The target is an alpha/beta fold hydrolase from Escherichia.

Target sequence: MPTIESLYYTDSGPHNGGSGFPVIVMIPDLLTNVEIFKNQKTFLSRKYRVIVLDYQNGVFFSKENNGDILKDVAKNIIQLMDLLGIKKFIVCGIRMGGLIGLNTGFEYQDRVCGMIVMGGWSEVTNHINNQRYMLLKDEHKSHRERNDIISNILQDVTGGNRKEFRYWKKIWHSYNASALNSILLTISEPLNIEITLDKIYQPVLFMHGNDDKEVPVQSAYELEKKIKHSRFIVIPGGGHIFTITHSQTTNNVIQFWLRDYFC

Starting minibinder sequence: MFSKEDKKLLKELFSLVYYGKGGEEAFKKNDKIYEKLKKKYGDDVEEIFAFAYKYAKKMVKLFKENDEKFSKELEKSFKEFKKKKKKK

Backbone model:
């Protein structure tokens, strides 16, 4: 994958003689990778430049200042866009990547033209899920206990899909200790995105699986109702990874929304 | 292929998609439409929803204007949607 010094990403490249707009930056959830958006990249790159960020080594989140993680990540995204010569772009993120995308759009309204939030959550309603991730940090847990915690989380994340469960479990076990600790520290930090939501001017699309057991659909609505110019589209039968399991519907919704706002 | 009841459900679904309203009532309505169509069409419900999510804008405008044109265009557009999917 192409990198910019310590940053990893995929880039479908400029499209059809440099039309390249909109450029779509896809922000995976923490503890996932570019594969969460594989089907979107393949479909959307036919018309759009698609960049998918990669957190494998924790580079986007390896700040040690205990500052505002959302602001730090937003700055890193803008630095990447500057290096690639991309002045305006759309962000599309899932779960934590969705909140990162919302904040990036708020902080950089002259750069971010619109946001797509998949599986996003309100801080109030997702505190319990953060506690499960915090259990992975307990150094006194055995390998077996850690495996059981990972399996418990991934059952919710994958909605019981056996193929995806095996794949993501292998990915989670492949992280080195330093990268995993950096990601888990990021997850454990409180995120206070909600005080900025009424100041977002860009169009925002919320997409959510109705059967999402990792993030209840109501949690995404608690965010969406605070945003002035938004649409909310439910993916029925979809779980948290509806980008994979319901990819055709997901792709159609994204393309429909892009055509309405960004011809 | 779509019954009168199916078309009523699809009009509601097209509206949910086109207007993009969130909230508990909208989520329950979307889920109810999905479950009714899934019961009748099985796994083909995914294709029906993919179609609806692609054509919502067109169909909302049509059924507000003329219900007969809506019914004809619905069947035509769904057949075309299925053909394009098979070519991929």
């Amino acid at each position: 994958m192409p990198t910019i010094e310590s940053l990893y990403y995929t880039d479908s490249g400029p499209h059809n003689g440099g039309s390249g707009f909109p450029v779509i930056v896809m922000i995976p959830d923490l503890l996932t990778n570019v594969e969460i958006f594989k089907n979107q990249k393949t479909f959307l790159s036919r018309k759009y430049r698609v960049i998918v960020l990669d957190y494998q080594n924790g580079v986007f989140f390896s700040k040690e200042n205990n500052g505002d993680i959302l602001k730090d990540v937003a700055k890193n995204i803008i630095q990447l866009m500057d290096l690639l010569g991309i002045k305006k772009f759309i962000v599309c993120g899932i779960r934590m990547g969705g909140l990162i995308g919302l904040n990036t759009g708020f902080e950089y309204q002259d750069r971010v033209c619109g946001m797509i939030v998949m599986g996003g959550w309100s801080e109030v309603t997702n505190h319990i899920n953060n506690q499960r991730y915090m259990l992975l940090k307990d150094e006194h847990k055995s390998h077996r206990e850690r495996n059981d915690i990972i399996s418990n989380i991934l059952q919710d994340v994958t909605g019981g899909n056996r193929k995806e469960f095996r794949y993501w479990k292998k990915i989670w076990h492949s992280y080195n200790a330093s990268a995993l600790n950096s990601i888990l520290l990021t997850i454990s930090e409180p995120l206070n995105i909600e005080i900025t939501l009424d100041k977002i001017y860009q169009p925002v699309l919320f997409m959510h699986g109705n059967d999402d057991k990792e993030v209840p659909v109501q949690s995404a609505y608690e965010l969406e109702k605070k945003i002035k110019h938004s649409r909310f589209i439910v993916i029925p039968g979809g779980g948290h990874i509806f980008t994979i399991t319901h990819s055709q519907t997901t792709n159609n919704v994204i393309q429909f929304w892009l055509r309405d706002y960004f011809c | 292929m779509f019954s009168k009841e199916d078309k009523k459900l699809l009009k509601e679904l097209f509206s949910l998609v086109y207007y993009g309203k969130g909230g508990e009532e909208a989520f329950k309505k979307n889920d109810k439409i999905y479950e009714k169509l899934k019961k009748k069409y099985g796994d083909d419900v995914e294709e029906i929803f993919a179609f609806a999510y692609k054509y919502a804008k067109k169909m909302v405008k049509l059924f507000k204007e003329n219900d007969e044109k809506f019914s004809k265009e619905l069947e035509k557009s769904f057949k075309e949607f299925k053909k394009k999917k098979k070519k991929k």

Nothing was measured in the laboratory: all structures were computed, and every effect was judged from the predicted interface.

## Mutant 1: V17I, E46D, F49G

Binder Val17 (helix 1) grazed the target's Ile233 and Phe256. In helix 3, Glu46 grazed target His246 and Thr249, and Phe49 rested on target Pro236. Predicted binding was much weaker, with no reliable placement of the binder. Losing the ring over Pro236 was a plausible cause.

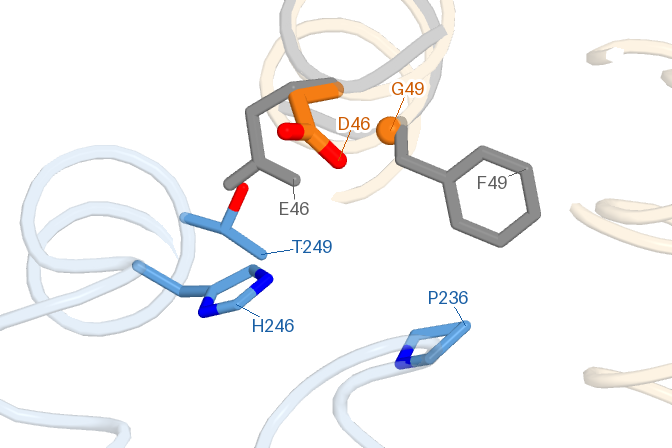
E46D and F49G overlaid on the earlier pose near Pro236, His246 and Thr249, with old side chains gray, new ones orange and target residues blue. Throughout, dashed lines are the polar contacts of just the one model drawn; only those that persist from model to model count as bonds in the text.

## Mutant 2: K85Q

Binder Lys85 (helix 4) lay against the target's Gln248 and hydrogen-bonded to it. The mutation was predicted to improve binding, and this design became the incumbent. Gln85 kept the hydrogen bond, suggesting that a neutral amide sufficed, although the contacts did not explain the gain.

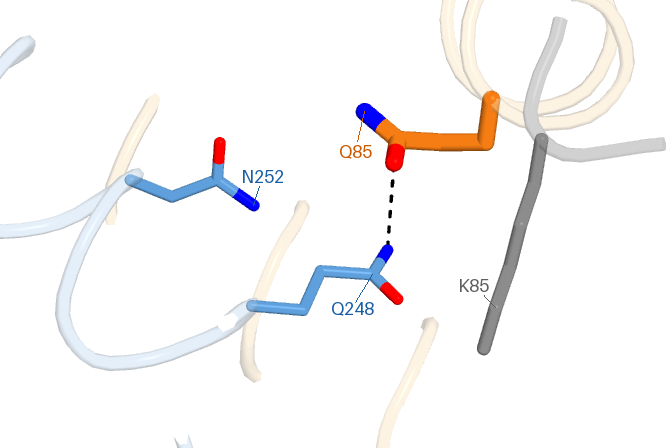
K85Q with target Gln248 and Asn252.

## Mutant 3: F27Y, N30M, A50G

Binder Phe27 (helix 2) sat against a hydrophobic patch formed by the target's Val217, Tyr221, Phe232 and Val234. Binder Asn30 brushed target Val234 and Pro236, and binder Ala50 brushed target Thr249 and Asn252. The combination was predicted to be very damaging. No dependable complex emerged, and no single mutation could be blamed.

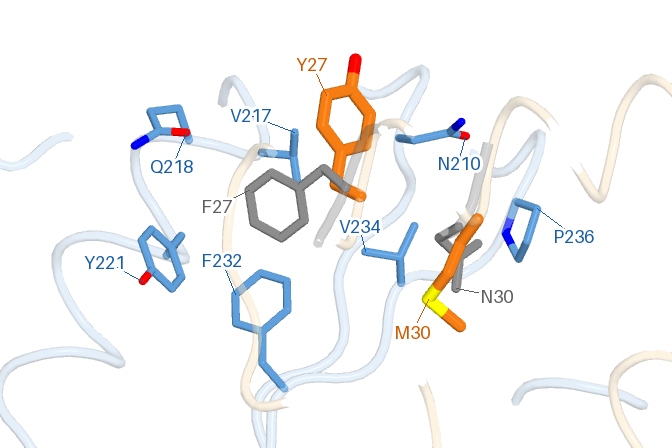
F27Y and N30M with target Val217, Tyr221, Phe232, Val234 and Pro236.

## Mutant 4: G22K, F27Y, N30M

The same helix 2 mutations were joined by one at binder Gly22, a loop residue at the edge of the target's Tyr221, Glu224 and Phe232. This mutant was expected to be a far weaker binder, and its placement was uncertain. Suspicion fell on the mutations shared with mutant 3.

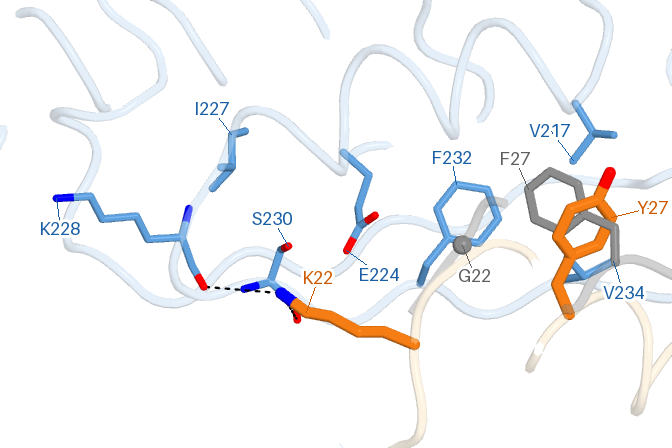
F27Y and G22K with target Val217, Glu224, Ser230 and Phe232.

## Mutant 5: K21F, Y53R, K69P

Binder Lys21 (loop) formed a salt bridge with the target's Glu224, while Lys69 had no stable contact. Binder Tyr53 (helix 3) lay on target Ile233, Thr249 and Val253 and hydrogen-bonded to the Val234 backbone. The mutations were predicted to impair binding severely, leaving no credible arrangement. A lost salt bridge, a charge on a nonpolar surface or a proline in helix 4 could each have contributed.

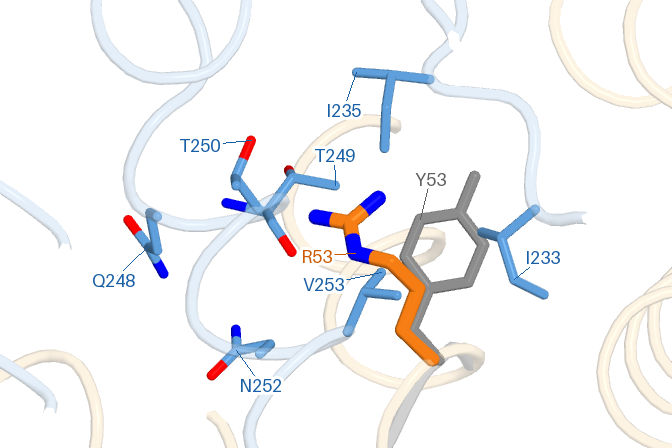
Y53R overlaid on the earlier pose near target Ile233, Thr249 and Val253.

## Mutant 6: F27Y

Here only binder Phe27, on the target's hydrophobic patch, was changed. The added hydroxyl was predicted to be very harmful, and the binder could not be reliably placed. Burying a polar group may have been costly in this background, and F27Y alone could account for mutants 3 and 4.

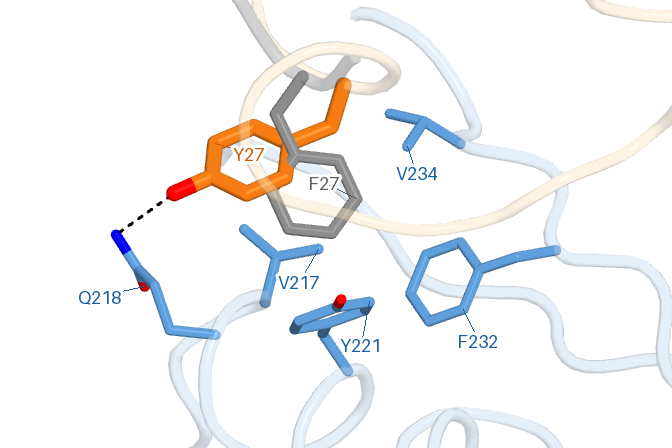
F27Y with target Val217, Gln218, Tyr221, Phe232 and Val234.

## Mutant 7: G22S, E24R, K88Q

Binder Gly22 skirted the target's Tyr221, Glu224 and Phe232, binder Glu24 (helix 2) grazed target Gln218, and the terminal Lys88 had no lasting partner. Predicted binding fell sharply, with no trustworthy complex. Such marginal contacts did not explain the loss.

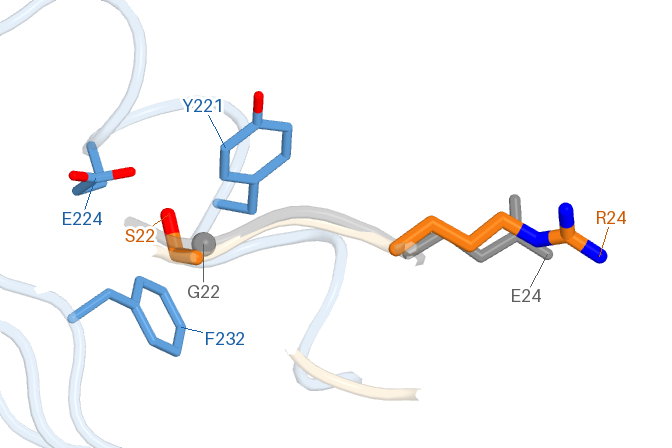
G22S and E24R overlaid on the earlier pose near target Tyr221, Glu224 and Phe232.

## Mutant 8: Y53G, A56G, K88M

Of these binder residues, only Tyr53 steadily engaged the target, at Ile233, Val234, Thr249 and Val253. A much weaker binder was expected, and no firm placement was found. Glycine removed both ring and hydroxyl, and the paired glycines may also have loosened helix 3.

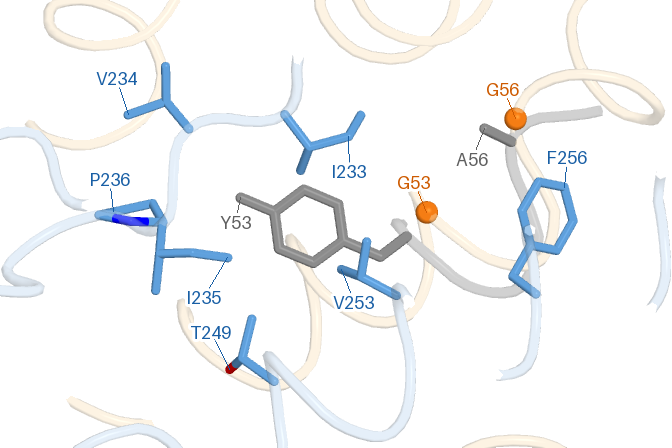
Y53G and A56G with target Ile233, Val234, Thr249, Val253 and Phe256.

## Mutant 9: K21E, E24R, F49A

Binder Lys21 paired with the target's Glu224, binder Glu24 brushed target Gln218, and binder Phe49 covered target Pro236. The set was predicted to be highly damaging and gave no reliable structure. Glu21 might have repelled Glu224, while alanine was probably too small to cover the proline.

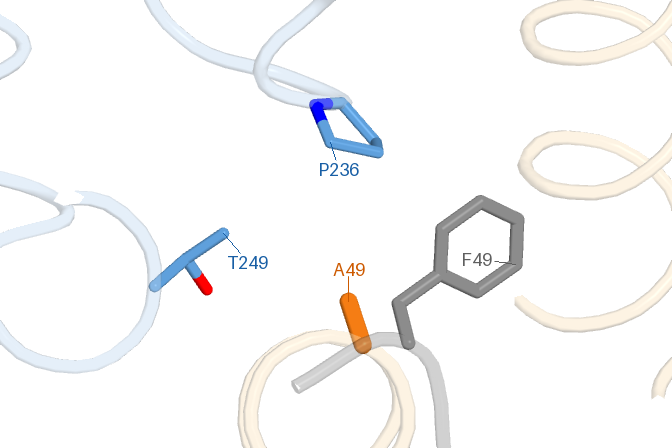
F49A with target Pro236 and Thr249.

## Mutant 10: G22K, N30M, A56I

Binder Gly22 only skimmed the target near Glu224, as Asn30 did near Val234, and Ala56 had no steady contact. Predicted binding was much stronger, making this the incumbent.

Lys22 lay along target Tyr221, Glu224 and Phe232, forming a salt bridge with Glu224 and a hydrogen bond to the Ser230 backbone. Met30 settled on target Val234 and Pro236, while Ile56 found no stable partner. Binder Gly20 lost its backbone hydrogen bond to target Phe232, but binder Glu46 gained a hydrogen bond to target His246. Charge pairing and added nonpolar contact probably helped, though neither was tested alone.

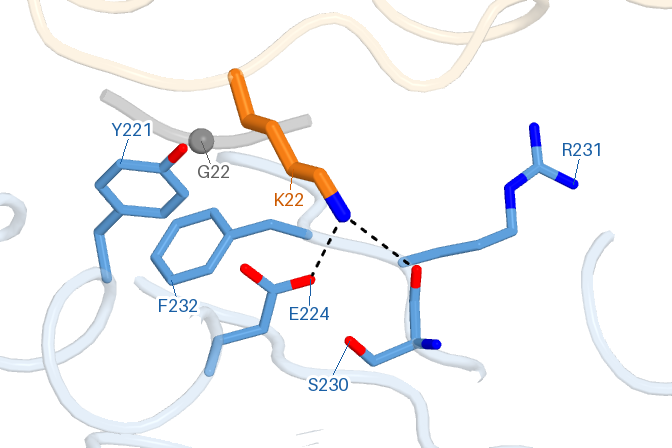
G22K with target Tyr221, Glu224, Ser230 and Phe232.

## Mutant 11: Y19F, F27L, Y53S

Binder Tyr19 (helix 1) grazed the target's Arg231, while Phe27 covered the patch around target Phe232 and Tyr53 the surface around Ile233. The mutations were predicted to impair binding greatly. Phe19 still grazed Arg231, but Leu27 reached only target Gln218 and Tyr221. Ser53 touched target Thr249 and hydrogen-bonded to Asn252, abandoning Ile233, Val234, Pro236 and Val253. The smaller side chains apparently left both surfaces underfilled.

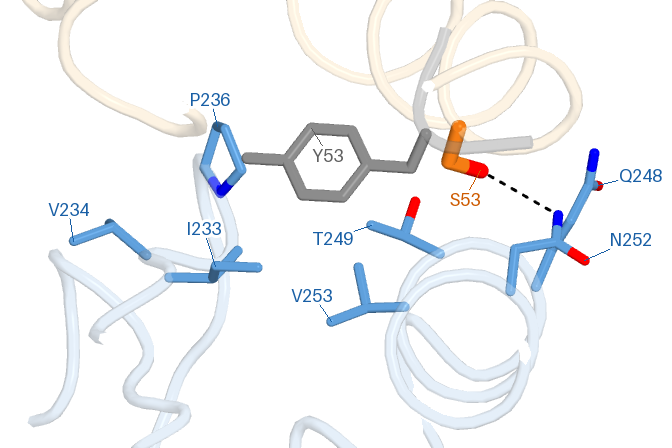
Y53S with target Ile233, Val234, Thr249, Asn252 and Val253.

## Mutant 12: Y18E, K21Y, K22M

The backbone of binder Tyr18 hydrogen-bonded to the target's Arg231, binder Lys21 now brushed target Phe232, and Lys22 held the salt bridge to target Glu224. This was expected to be a far weaker binder, with no dependable placement. Methionine could not reproduce the polar bonds of Lys22, one possible cause.

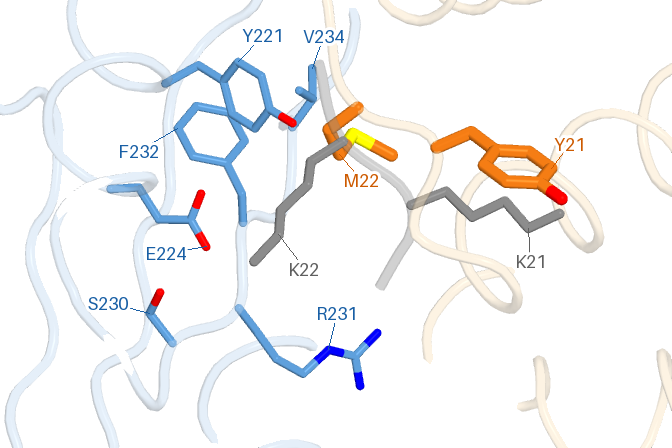
K22M and K21Y with target Tyr221, Glu224, Ser230, Arg231 and Phe232.

## Mutant 13: F27Y

Binder Phe27, still on the target's hydrophobic patch, was changed alone in the incumbent from mutant 10. The mutation was again predicted to be very harmful. Of the patch, Tyr27 retained only Val217, and binder Lys22 moved off target Tyr221 and Phe232 toward Ile227. The hydroxyl seemed to unseat the ring in these surroundings.

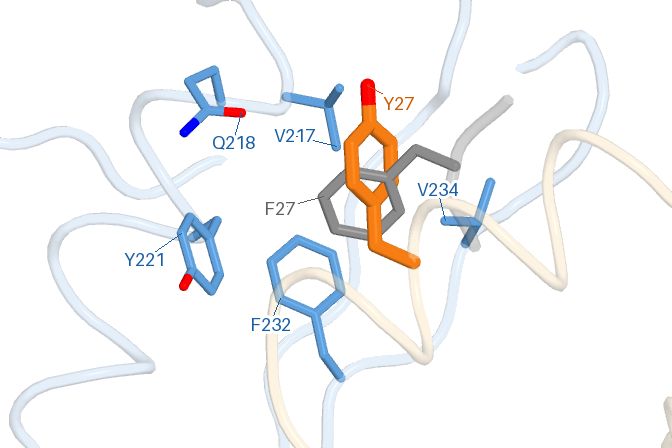
F27Y with target Val217, Tyr221, Phe232 and Val234.

## Mutant 14: Y53R, I56V, F81I

Binder Tyr53 spanned the target's Ile233, Pro236, Thr249 and Val253 and bonded to the Val234 backbone. Binder Ile56 lacked a steady contact, and Phe81 (helix 4) grazed target Gln248. Predicted binding was far weaker, and the complex was poorly defined. As in mutant 5, arginine was probably ill suited to this largely nonpolar site.

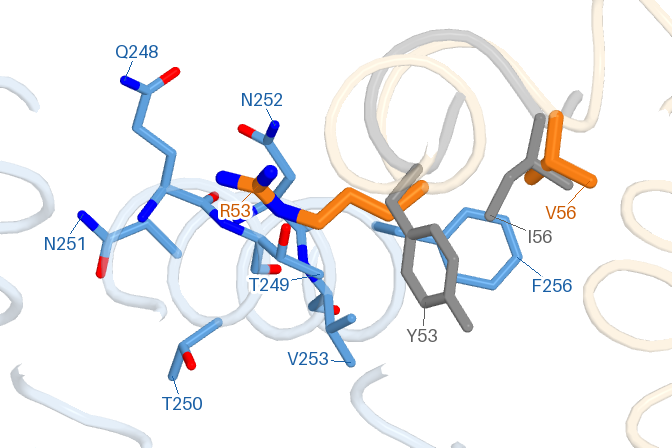
Y53R and I56V overlaid on the earlier pose near target Thr249, Asn252, Val253 and Phe256.

## Mutant 15: E46L, F49I, Q85M

Binder Glu46 and Gln85 hydrogen-bonded to the target's His246 and Gln248, respectively, and binder Phe49 lay on target Pro236. The changes were predicted to impair binding. Each new side chain touched the same partner, but both hydrogen bonds vanished, suggesting that nonpolar contact was a poor substitute.

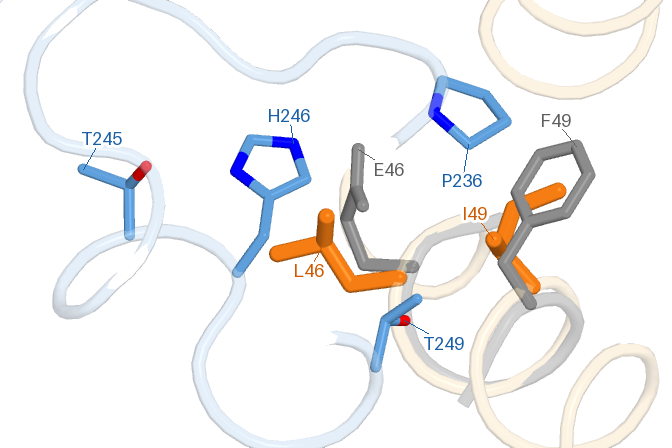
E46L and F49I with target Pro236, Thr245, His246 and Thr249.

## Mutant 16: F27Y, D31M, E75K

Binder Phe27 occupied the target's hydrophobic patch, Asp31, a helical turn away, hydrogen-bonded to target Asn210, and binder Glu75 (helix 4) had no stable contact. The combination was predicted to be advantageous and became the incumbent.

Tyr27 now kept the whole patch, Met31 lay against Asn210, and Lys75 remained unengaged. Binder Lys22 left target Tyr221 and Phe232 but hydrogen-bonded to the backbones of Glu224 and Ile227. Replacing the nearby aspartate may have let the tyrosine fit, although D31M was never separated from E75K.

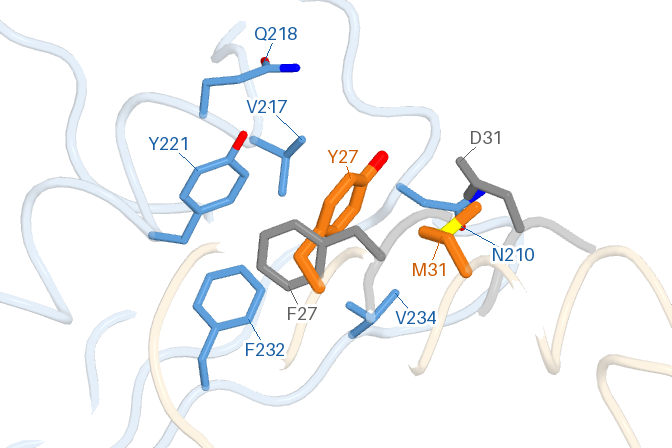
F27Y and D31M with target Asn210, Val217, Tyr221, Phe232 and Val234.

## What the target wants

Mutant 16 was the best design, with much stronger predicted binding than the start. It carried G22K, F27Y, N30M, D31M, A56I, E75K and K85Q.

Final sequence: MFSKEDKKLLKELFSLVYYGKKGEEAYKKMMKIYEKLKKKYGDDVEEIFAFAYKYIKKMVKLFKENDEKFSKELKKSFKEFKKKQKKK

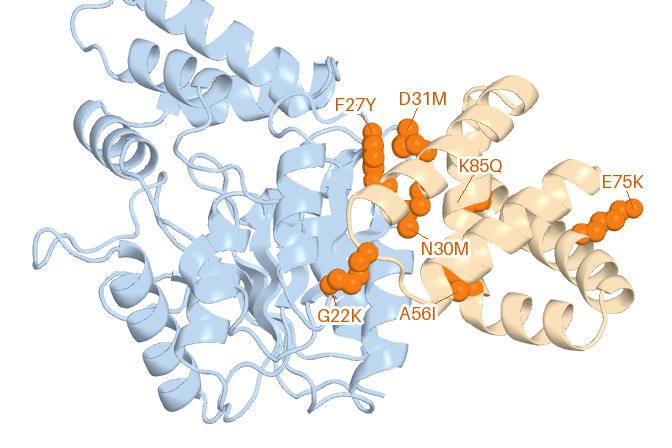
The final complex, with the target pale blue, the binder pale orange and the changed side chains as orange spheres.

The predictions favored aromatic rings at binder position 27, over the target's Val217, Tyr221, Phe232 and Val234, and at 53, where tyrosine combined contact with Ile233, Thr249 and Val253 with a hydrogen bond to the Val234 backbone. Nonpolar binder residues surrounded them: Met30 on target Val234, Met31 on Asn210, Phe49 on Pro236, and Val17 and Ile56 on Phe256. Polar partners were favored at the margins: binder Lys22 for target Glu224, Glu46 for His246 and Gln85 for Gln248.

The predictions disfavored designs that shrank binder residues 27, 49 or 53, put arginine at 53, or made 22, 46 and 85 hydrophobic, though these changes always came in combinations. Tyr27 was favored only alongside Met31 and Lys75; otherwise phenylalanine was the safer choice.